Target, a bacterial protein-tyrosine-phosphatase: MIRVLFVCMGNICRSPTAEGVFRQLLREAQLDGQVETESAGTHGYHVGRPPDPRAQEAARKRGVDISDLRARQVELSDYDYFDYLLVMDRGNLDILLAEAPQAQRDKVRMFLEFAAEASQDEVPDPYYGGDRGFERVLDLVEEGARGFLEHLRRQHGL

Starting design, a 77-residue minibinder: NIENLSPEERKELEEVIEEIKEFAVKKYGLDEEDLEEVFERFLNDKEYLQEFFRDHPELSDLKERLRKLGIYPKDWQ

Folding the sequences together gives this model.
Amino acid sequence: MIRVLFVCMGNICRSPTAEGVFRQLLREAQLDGQVETESAGTHGYHVGRPPDPRAQEAARKRGVDISDLRARQVELSDYDYFDYLLVMDRGNLDILLAEAPQAQRDKVRMFLEFAAEASQDEVPDPYYGGDRGFERVLDLVEEGARGFLEHLRRQHGL
Amino acid sequence: NIENLSPEERKELEEVIEEIKEFAVKKYGLDEEDLEEVFERFLNDKEYLQEFFRDHPELSDLKERLRKLGIYPKDWQ
């Protein structure tokens, strides 16, 4: 079992979108029995809440349902349990690396490093933007998720 | 109330708003339509504005300048 954790700040916009998109890709590839996915936040402000309604709507328009997801904060045990901790931006990266046990720091990676053609290396936080910010998140997440699936196929012989 | 600001206070408000916009453009890549939506929500959603300053402690000077103008309530963090 390969275990993947998507991480953003609040776990209500970017990381649940990434979890939902990647979960659907895994099902379509018939890899959902071999790859486990979750998401979490660097901060606990929204723990227990569903994804932001704007994130849910943008995902829904692309056939992705994230309404079942609930926010949680990253825990120290996540660095041991997950094989990949994929962060959305450098702020997320810095926080996780500061908390990661030394032996497990290399599990923490920028999500968009796996995107084949991405013009940027961060998924911007859409929370303080308009509806177009959520569409930009979806575009970047779809590209990153496809690239990460290809990485898993190569790295793990899937 | 914005309507009760002196000409000097109104100029100060405009300067603070412009600095917030410059920050938001740089931080979030917003265009003019995005900024209009965000600022309309700041006016209509008190929690959203409070969250904004909570999440950006580097903007505490701007928050305090709004507080002095009576725009950001004195009893808010």
């Amino acid at each position: 079992m390969i275990r993947v954790l998507f991480v953003c700040m609040g776990n209500i916009c970017r990381s649940p979108t990434a979890e939902g998109v990647f979960r659907q890709l895994l099902r379509e590839a018939q890899l959902d029995g071999q790859v486990e996915t979750e998401s979490a936040g660097t901060h606990g402000y929204h723990v227990g809440r569903p994804p932001d309604p704007r994130a849910q709507e943008a995902a829904r328009k692309r056939g992705v349902d994230i309404s079942d997801l609930r926010a949680r904060q990253v825990e120290l045990s996540d660095y041991d349990y997950f094989d990949y901790l994929l962060v959305m931006d450098r702020g997320n990266l810095d926080i996780l690396l500061a908390e990661a046990p030394q032996a497990q720091r290399d599990k923490v990676r920028m999500f968009l490093e796996f995107a084949a053609e991405a013009s940027q290396d961060e998924v911007p936080d859409p929370y303080y933007g308009g509806d177009r910010g959520f569409e930009r998140v979806l575009d970047l997440v779809e590209e990153g998720a496809r690239g990460f699936l290809e990485h898993l196929r190569r790295q793990h012989g899937l | 109330n914005i309507e009760n600001l002196s000409p000097e206070e109104r100029k100060e408000l405009e300067e603070v708003i412009e600095e917030i916009k410059e920050f938001a453009v740089k931080k979030y890549g917003l265009d003019e339509e995005d900024l209009e939506e965000v600022f309309e929500r700041f006016l209509n959603d008190k929690e959203y504005l409070q969250e904004f300053f909570r999440d950006h402690p580097e903007l505490s000077d701007l928050k305090e300048r709004l507080r002095k103008l009576g725009i950001y309530p004195k009893d808010w963090q």

The site centred on a target loop carrying Tyr127, Tyr128, Gly129 and Gly130, followed by helical Asp131 and Arg132. Binder Tyr28, Tyr48, Phe52, Asp55 and His56 gathered around target Tyr128, while binder Asp31 and Asp34 formed salt bridges with target Arg132. Every structure and binding verdict here was computed, not measured.

## Round 1: Phe52

For the phenylalanine 52 to leucine variant, predicted binding deteriorated. In binder helix 3, Phe52 had rested against target Tyr128 and hydrogen-bonded to it through the backbone. Leucine gave no reliable model of the complex, so a need for the ring was only an inference. The starting design remained the current lead.

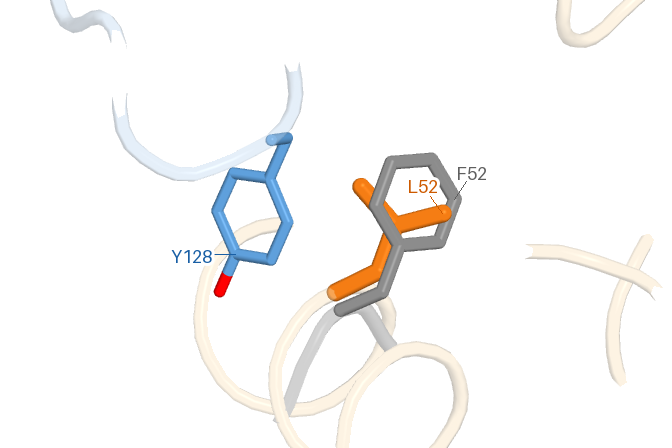
Phenylalanine 52 to leucine beside target Tyr128, with the old side chain gray, the new one orange and target residues blue. Only one of the repeated predictions is pictured each time, with dashes for its possible hydrogen bonds; the text goes by what most predictions agree on, which may be fewer bonds.

## Round 2: Glu51

Think of glutamate 51 to aspartate as a predicted upgrade to binding. This helix 3 residue kept its hydrogen bond and packing with target Tyr127 and its backbone hydrogen bond to target Tyr128. It now also packed against Tyr128, and binder Asp55 reached target Met9. The shorter acid may have allowed a closer fit. The change was kept.

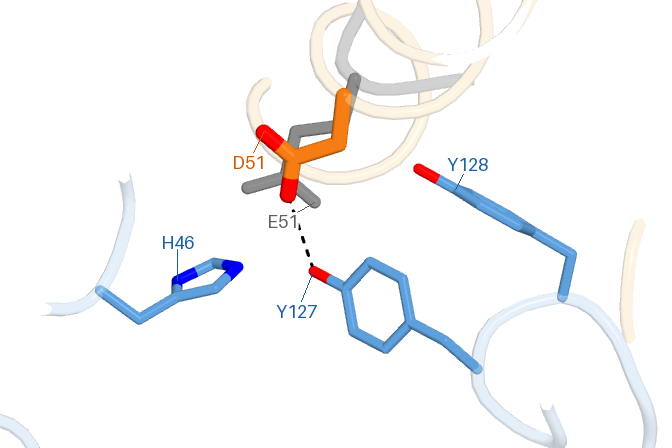
Glutamate 51 to aspartate, with target His46, Tyr127 and Tyr128.

## Round 3: Ala24

Predicted affinity for alanine 24 to leucine improved. Ala24, in binder helix 1, had no consistent target contact, and leucine only grazed target Tyr128, but binder Leu30 gained contact with target Gly129. The extra bulk perhaps helped by settling its neighbours. Leu24 joined Asp51 in the current lead.

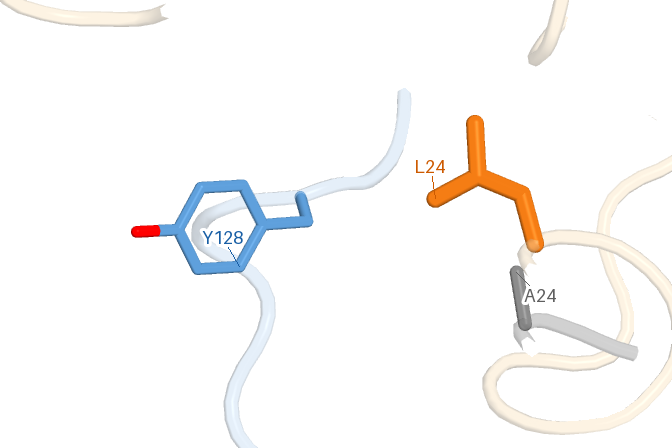
Alanine 24 to leucine, with target Tyr128.

## Round 4: Asp55

Introducing aspartate 55 to tryptophan gave much looser predicted binding, and the change was dropped. From binder helix 3, Asp55 had both touched and hydrogen-bonded to target Tyr128. The variant could not be placed with confidence; plausibly the large indole did not fit a spot suited to a small polar group.

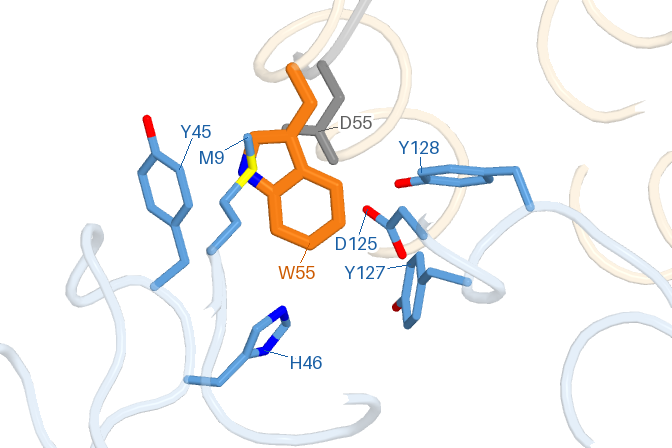
Aspartate 55 to tryptophan, with target Met9, Tyr45, Tyr127 and Tyr128 among those drawn.

## Round 5: Asp55

With aspartate 55 to methionine, modelled binding deteriorated sharply, so aspartate stayed. Methionine lay against target Met9, Tyr45, Tyr127 and Tyr128, and other binder residues gained packing. However, the hydrogen bond to Tyr128 vanished, as did binder Asp51's backbone bond to it and packing with Tyr127. Broader hydrophobic contact apparently could not replace those polar links.

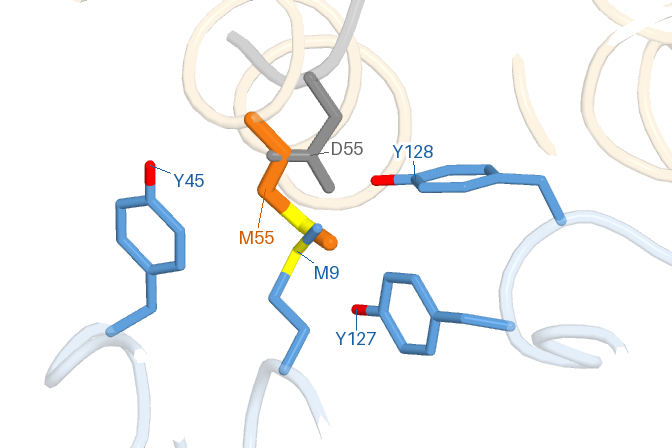
Aspartate 55 to methionine, with target Met9, Tyr45, Tyr127 and Tyr128.

## Round 6: Asp51

Aspartate 51 to tyrosine amounted to a large predicted downgrade and was discarded. The ring touched target His46 and Tyr127, and the backbone bond to target Tyr128 survived, but the hydrogen bond to Tyr127 did not. Both acids had made that bond, suggesting it was worth more than aromatic contact.

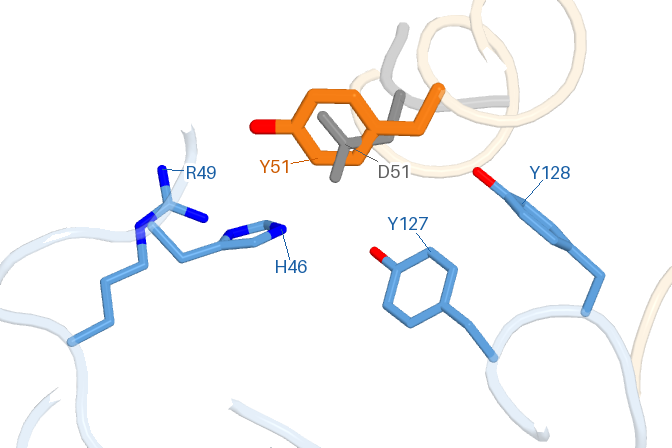
Aspartate 51 to tyrosine, with target His46, Arg49, Tyr127 and Tyr128.

## Round 7: Arg41

Computed affinity for arginine 41 to tyrosine was compromised, and the current lead stood. In binder helix 2, Arg41 had formed a salt bridge with target Asp52 while lying near the like charge of target Arg54. Tyrosine leaned on that arginine but gave up the bridge, which seemingly mattered more than any repulsion.

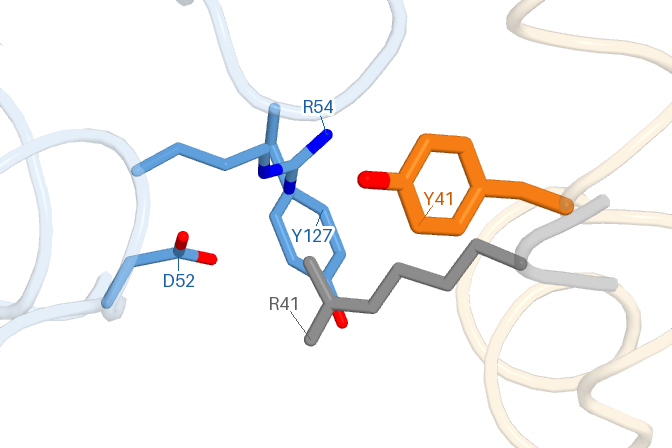
Arginine 41 to tyrosine, with target Asp52, Arg54 and Tyr127.

## Round 8: Phe52

When phenylalanine 52 to serine went in, predicted binding became far looser. Serine still contacted target Tyr128, but the backbone hydrogen bond was gone. Taken with the leucine result, this suggested that the aromatic ring helped hold binder helix 3 in position. Phenylalanine was retained.

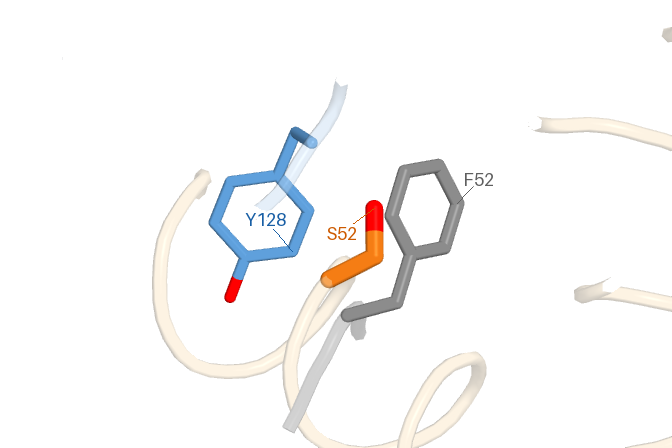
Phenylalanine 52 to serine, with target Tyr128.

## Round 9: Asp51

For the aspartate 51 to histidine variant, expected binding fell steeply. Histidine kept only the backbone bond to target Tyr128, losing both packing and the hydrogen bond with target Tyr127. As with tyrosine, a ring seemed a poor substitute for a carboxylate, which readily accepts hydrogen bonds. Asp51 stayed in the current lead.

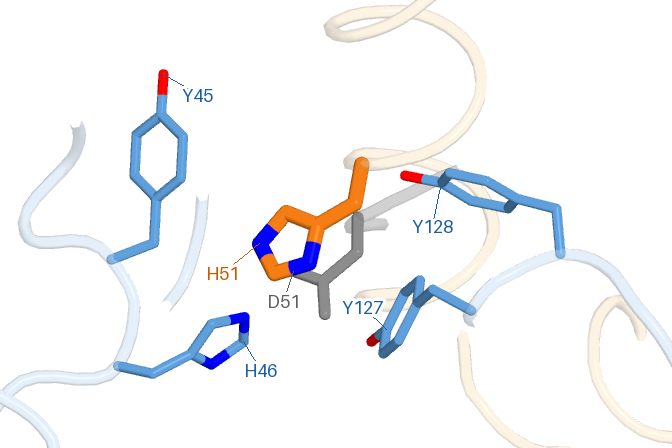
Aspartate 51 to histidine, with target Tyr45, His46, Tyr127 and Tyr128.

## Round 10: Tyr28

Think of tyrosine 28 to glutamate as a major downgrade in modelled binding. From binder helix 1, Tyr28 had pressed against target Tyr128, which glutamate hardly reached. Binder Glu37 also lost contact with target Gly130. A flexible, charged side chain probably covered the target ring poorly. The change was set aside.

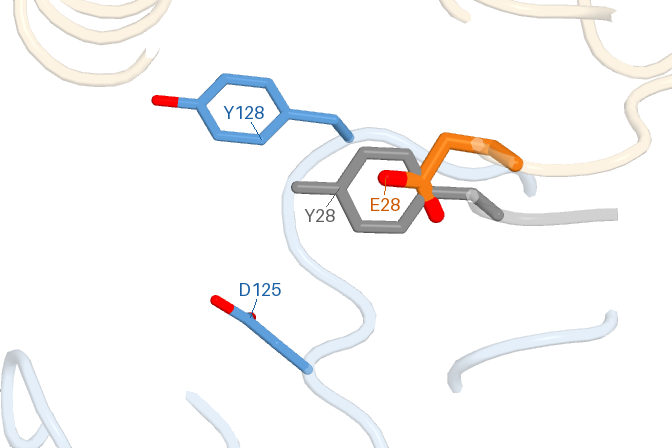
Tyrosine 28 to glutamate, with target Asp125 and Tyr128.

## Round 11: His56

Predicted affinity for histidine 56 to tyrosine was severely compromised, so histidine remained. Both side chains at this binder loop position sat against target Tyr128, and the contacts did not explain the drop.

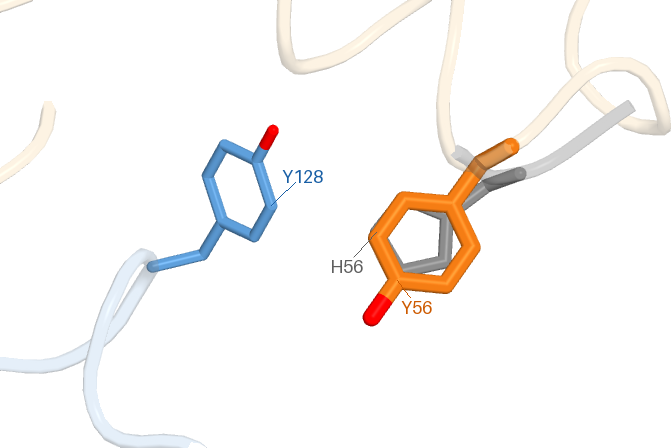
Histidine 56 to tyrosine, with target Tyr128.

## Round 12: Glu47

Introducing glutamate 47 to lysine loosened computed binding. Glu47, in binder helix 3, had formed a salt bridge with target Arg49, whereas lysine found no lasting partner. Reversing the charge presumably removed a useful attraction, and the current lead kept its glutamate.

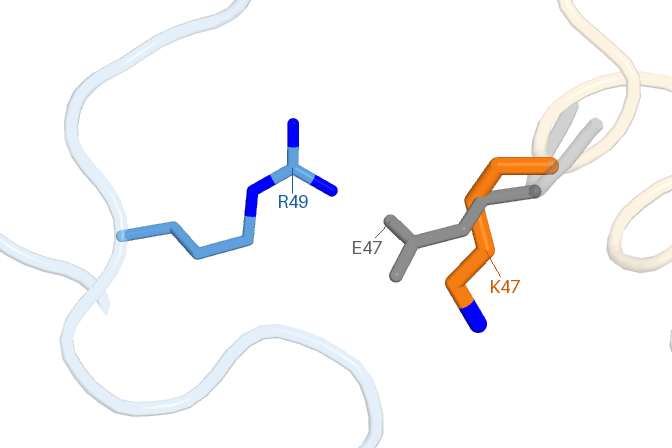
Glutamate 47 to lysine, with target Arg49.

## Round 13: His56

For histidine 56 to leucine, predicted binding deteriorated greatly, and the change was rejected. Histidine had contacted target Tyr128, but leucine yielded no trustworthy arrangement to compare. With tyrosine also disfavoured, histidine's particular size and polarity may have mattered.

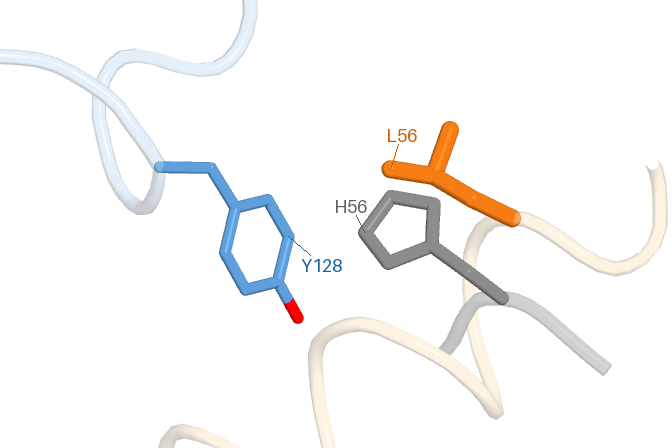
Histidine 56 to leucine, with target Tyr128.

## Round 14: Asp34

Aspartate 34 to asparagine was a steep predicted downgrade and was not kept. In binder helix 2, Asp34 had nestled against target Gly130, which asparagine only brushed. Since the two are similar in size, the lost charge was a likely cause, especially near target Arg132, its salt-bridge partner in the starting design.

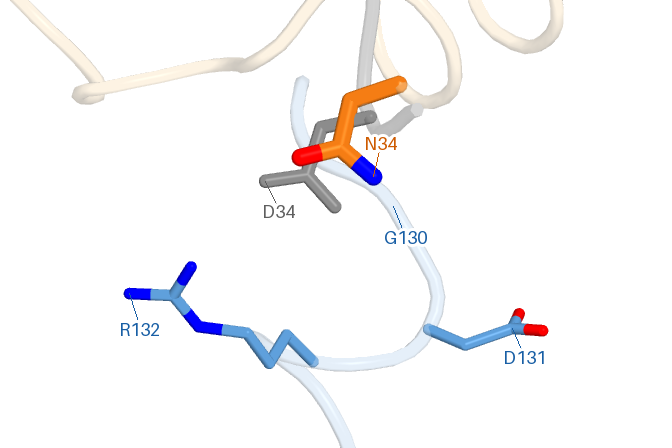
Aspartate 34 to asparagine, with target Gly130, Asp131 and Arg132.

## Round 15: Leu30

Modelled affinity for leucine 30 to valine improved. This binder loop residue touched target Gly129 either way. Elsewhere, binder Tyr28 reached target Asp125, and binder Asp31 gained packing with target Arg132 and a salt bridge to target Arg136, although binder Glu37 lost its hydrogen bond to target Asp131's backbone. The smaller side chain may have let the loop resettle. Val30 entered the current lead.

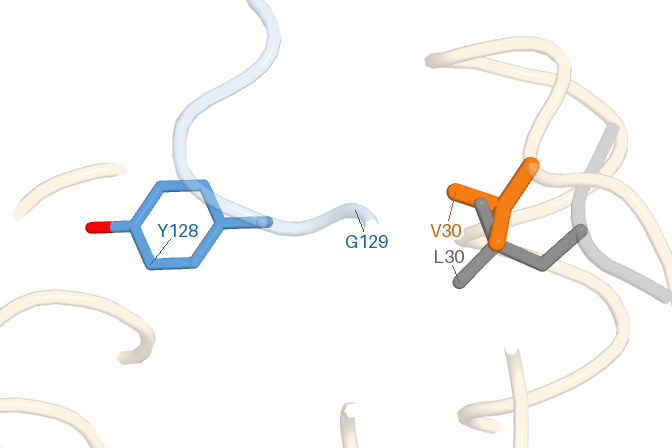
Leucine 30 to valine, with target Tyr128 and Gly129.

## Round 16: Glu37

With glutamate 37 to arginine introduced, predicted binding was much looser. Glu37, in binder helix 2, had sat near the like-charged target Asp131, yet arginine scarcely engaged that acid. Binder Asp31 lost its bridge to target Arg136, while binder Glu33 lost packing and Asp34 a hydrogen bond with target Arg132. A positive charge probably disturbed this acidic patch. The change was dropped.

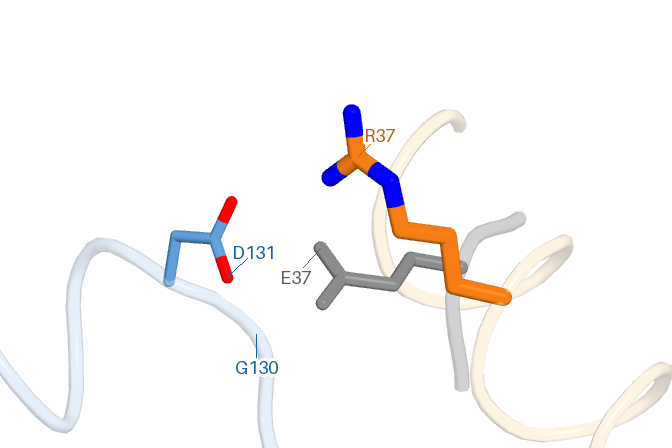
Glutamate 37 to arginine, with target Gly130 and Asp131.

## What the target wanted

The best design combined Leu24, Val30 and Asp51, and its predicted binding ranked far above the start.

Final sequence: NIENLSPEERKELEEVIEEIKEFLVKKYGVDEEDLEEVFERFLNDKEYLQDFFRDHPELSDLKERLRKLGIYPKDWQ

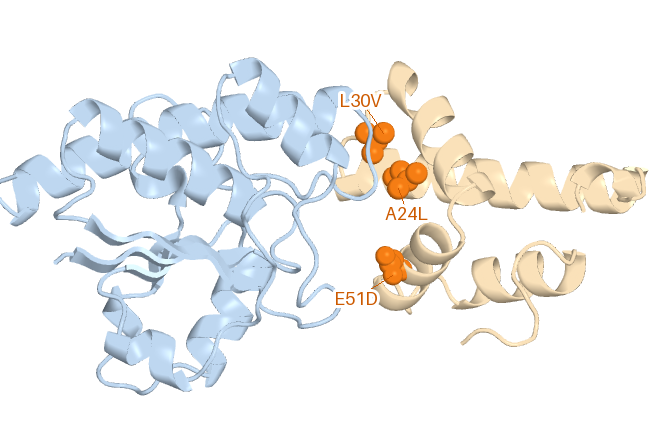
The final complex, with the target pale blue, the binder pale orange and side chains differing from the start as orange spheres.

The predictions favoured surrounding target Tyr128 with binder Tyr28, Phe52 and His56, alongside the untested Tyr48. They also favoured short acids at binder positions 51 and 55, hydrogen-bonded to target Tyr127 and Tyr128 respectively. Leucine at 24 and valine at 30 appeared to help indirectly.

Around that core, the models preferred complementary charges: an acidic binder patch, including Asp31, Asp34 and Glu37, near target Arg132 and Arg136, binder Glu47 opposite target Arg49, and binder Arg41 opposite target Asp52. They argued against trading hydrogen bonds for bulk, replacing the rings around target Tyr128, and neutralizing or reversing the charges tested, even where a like charge sat close by.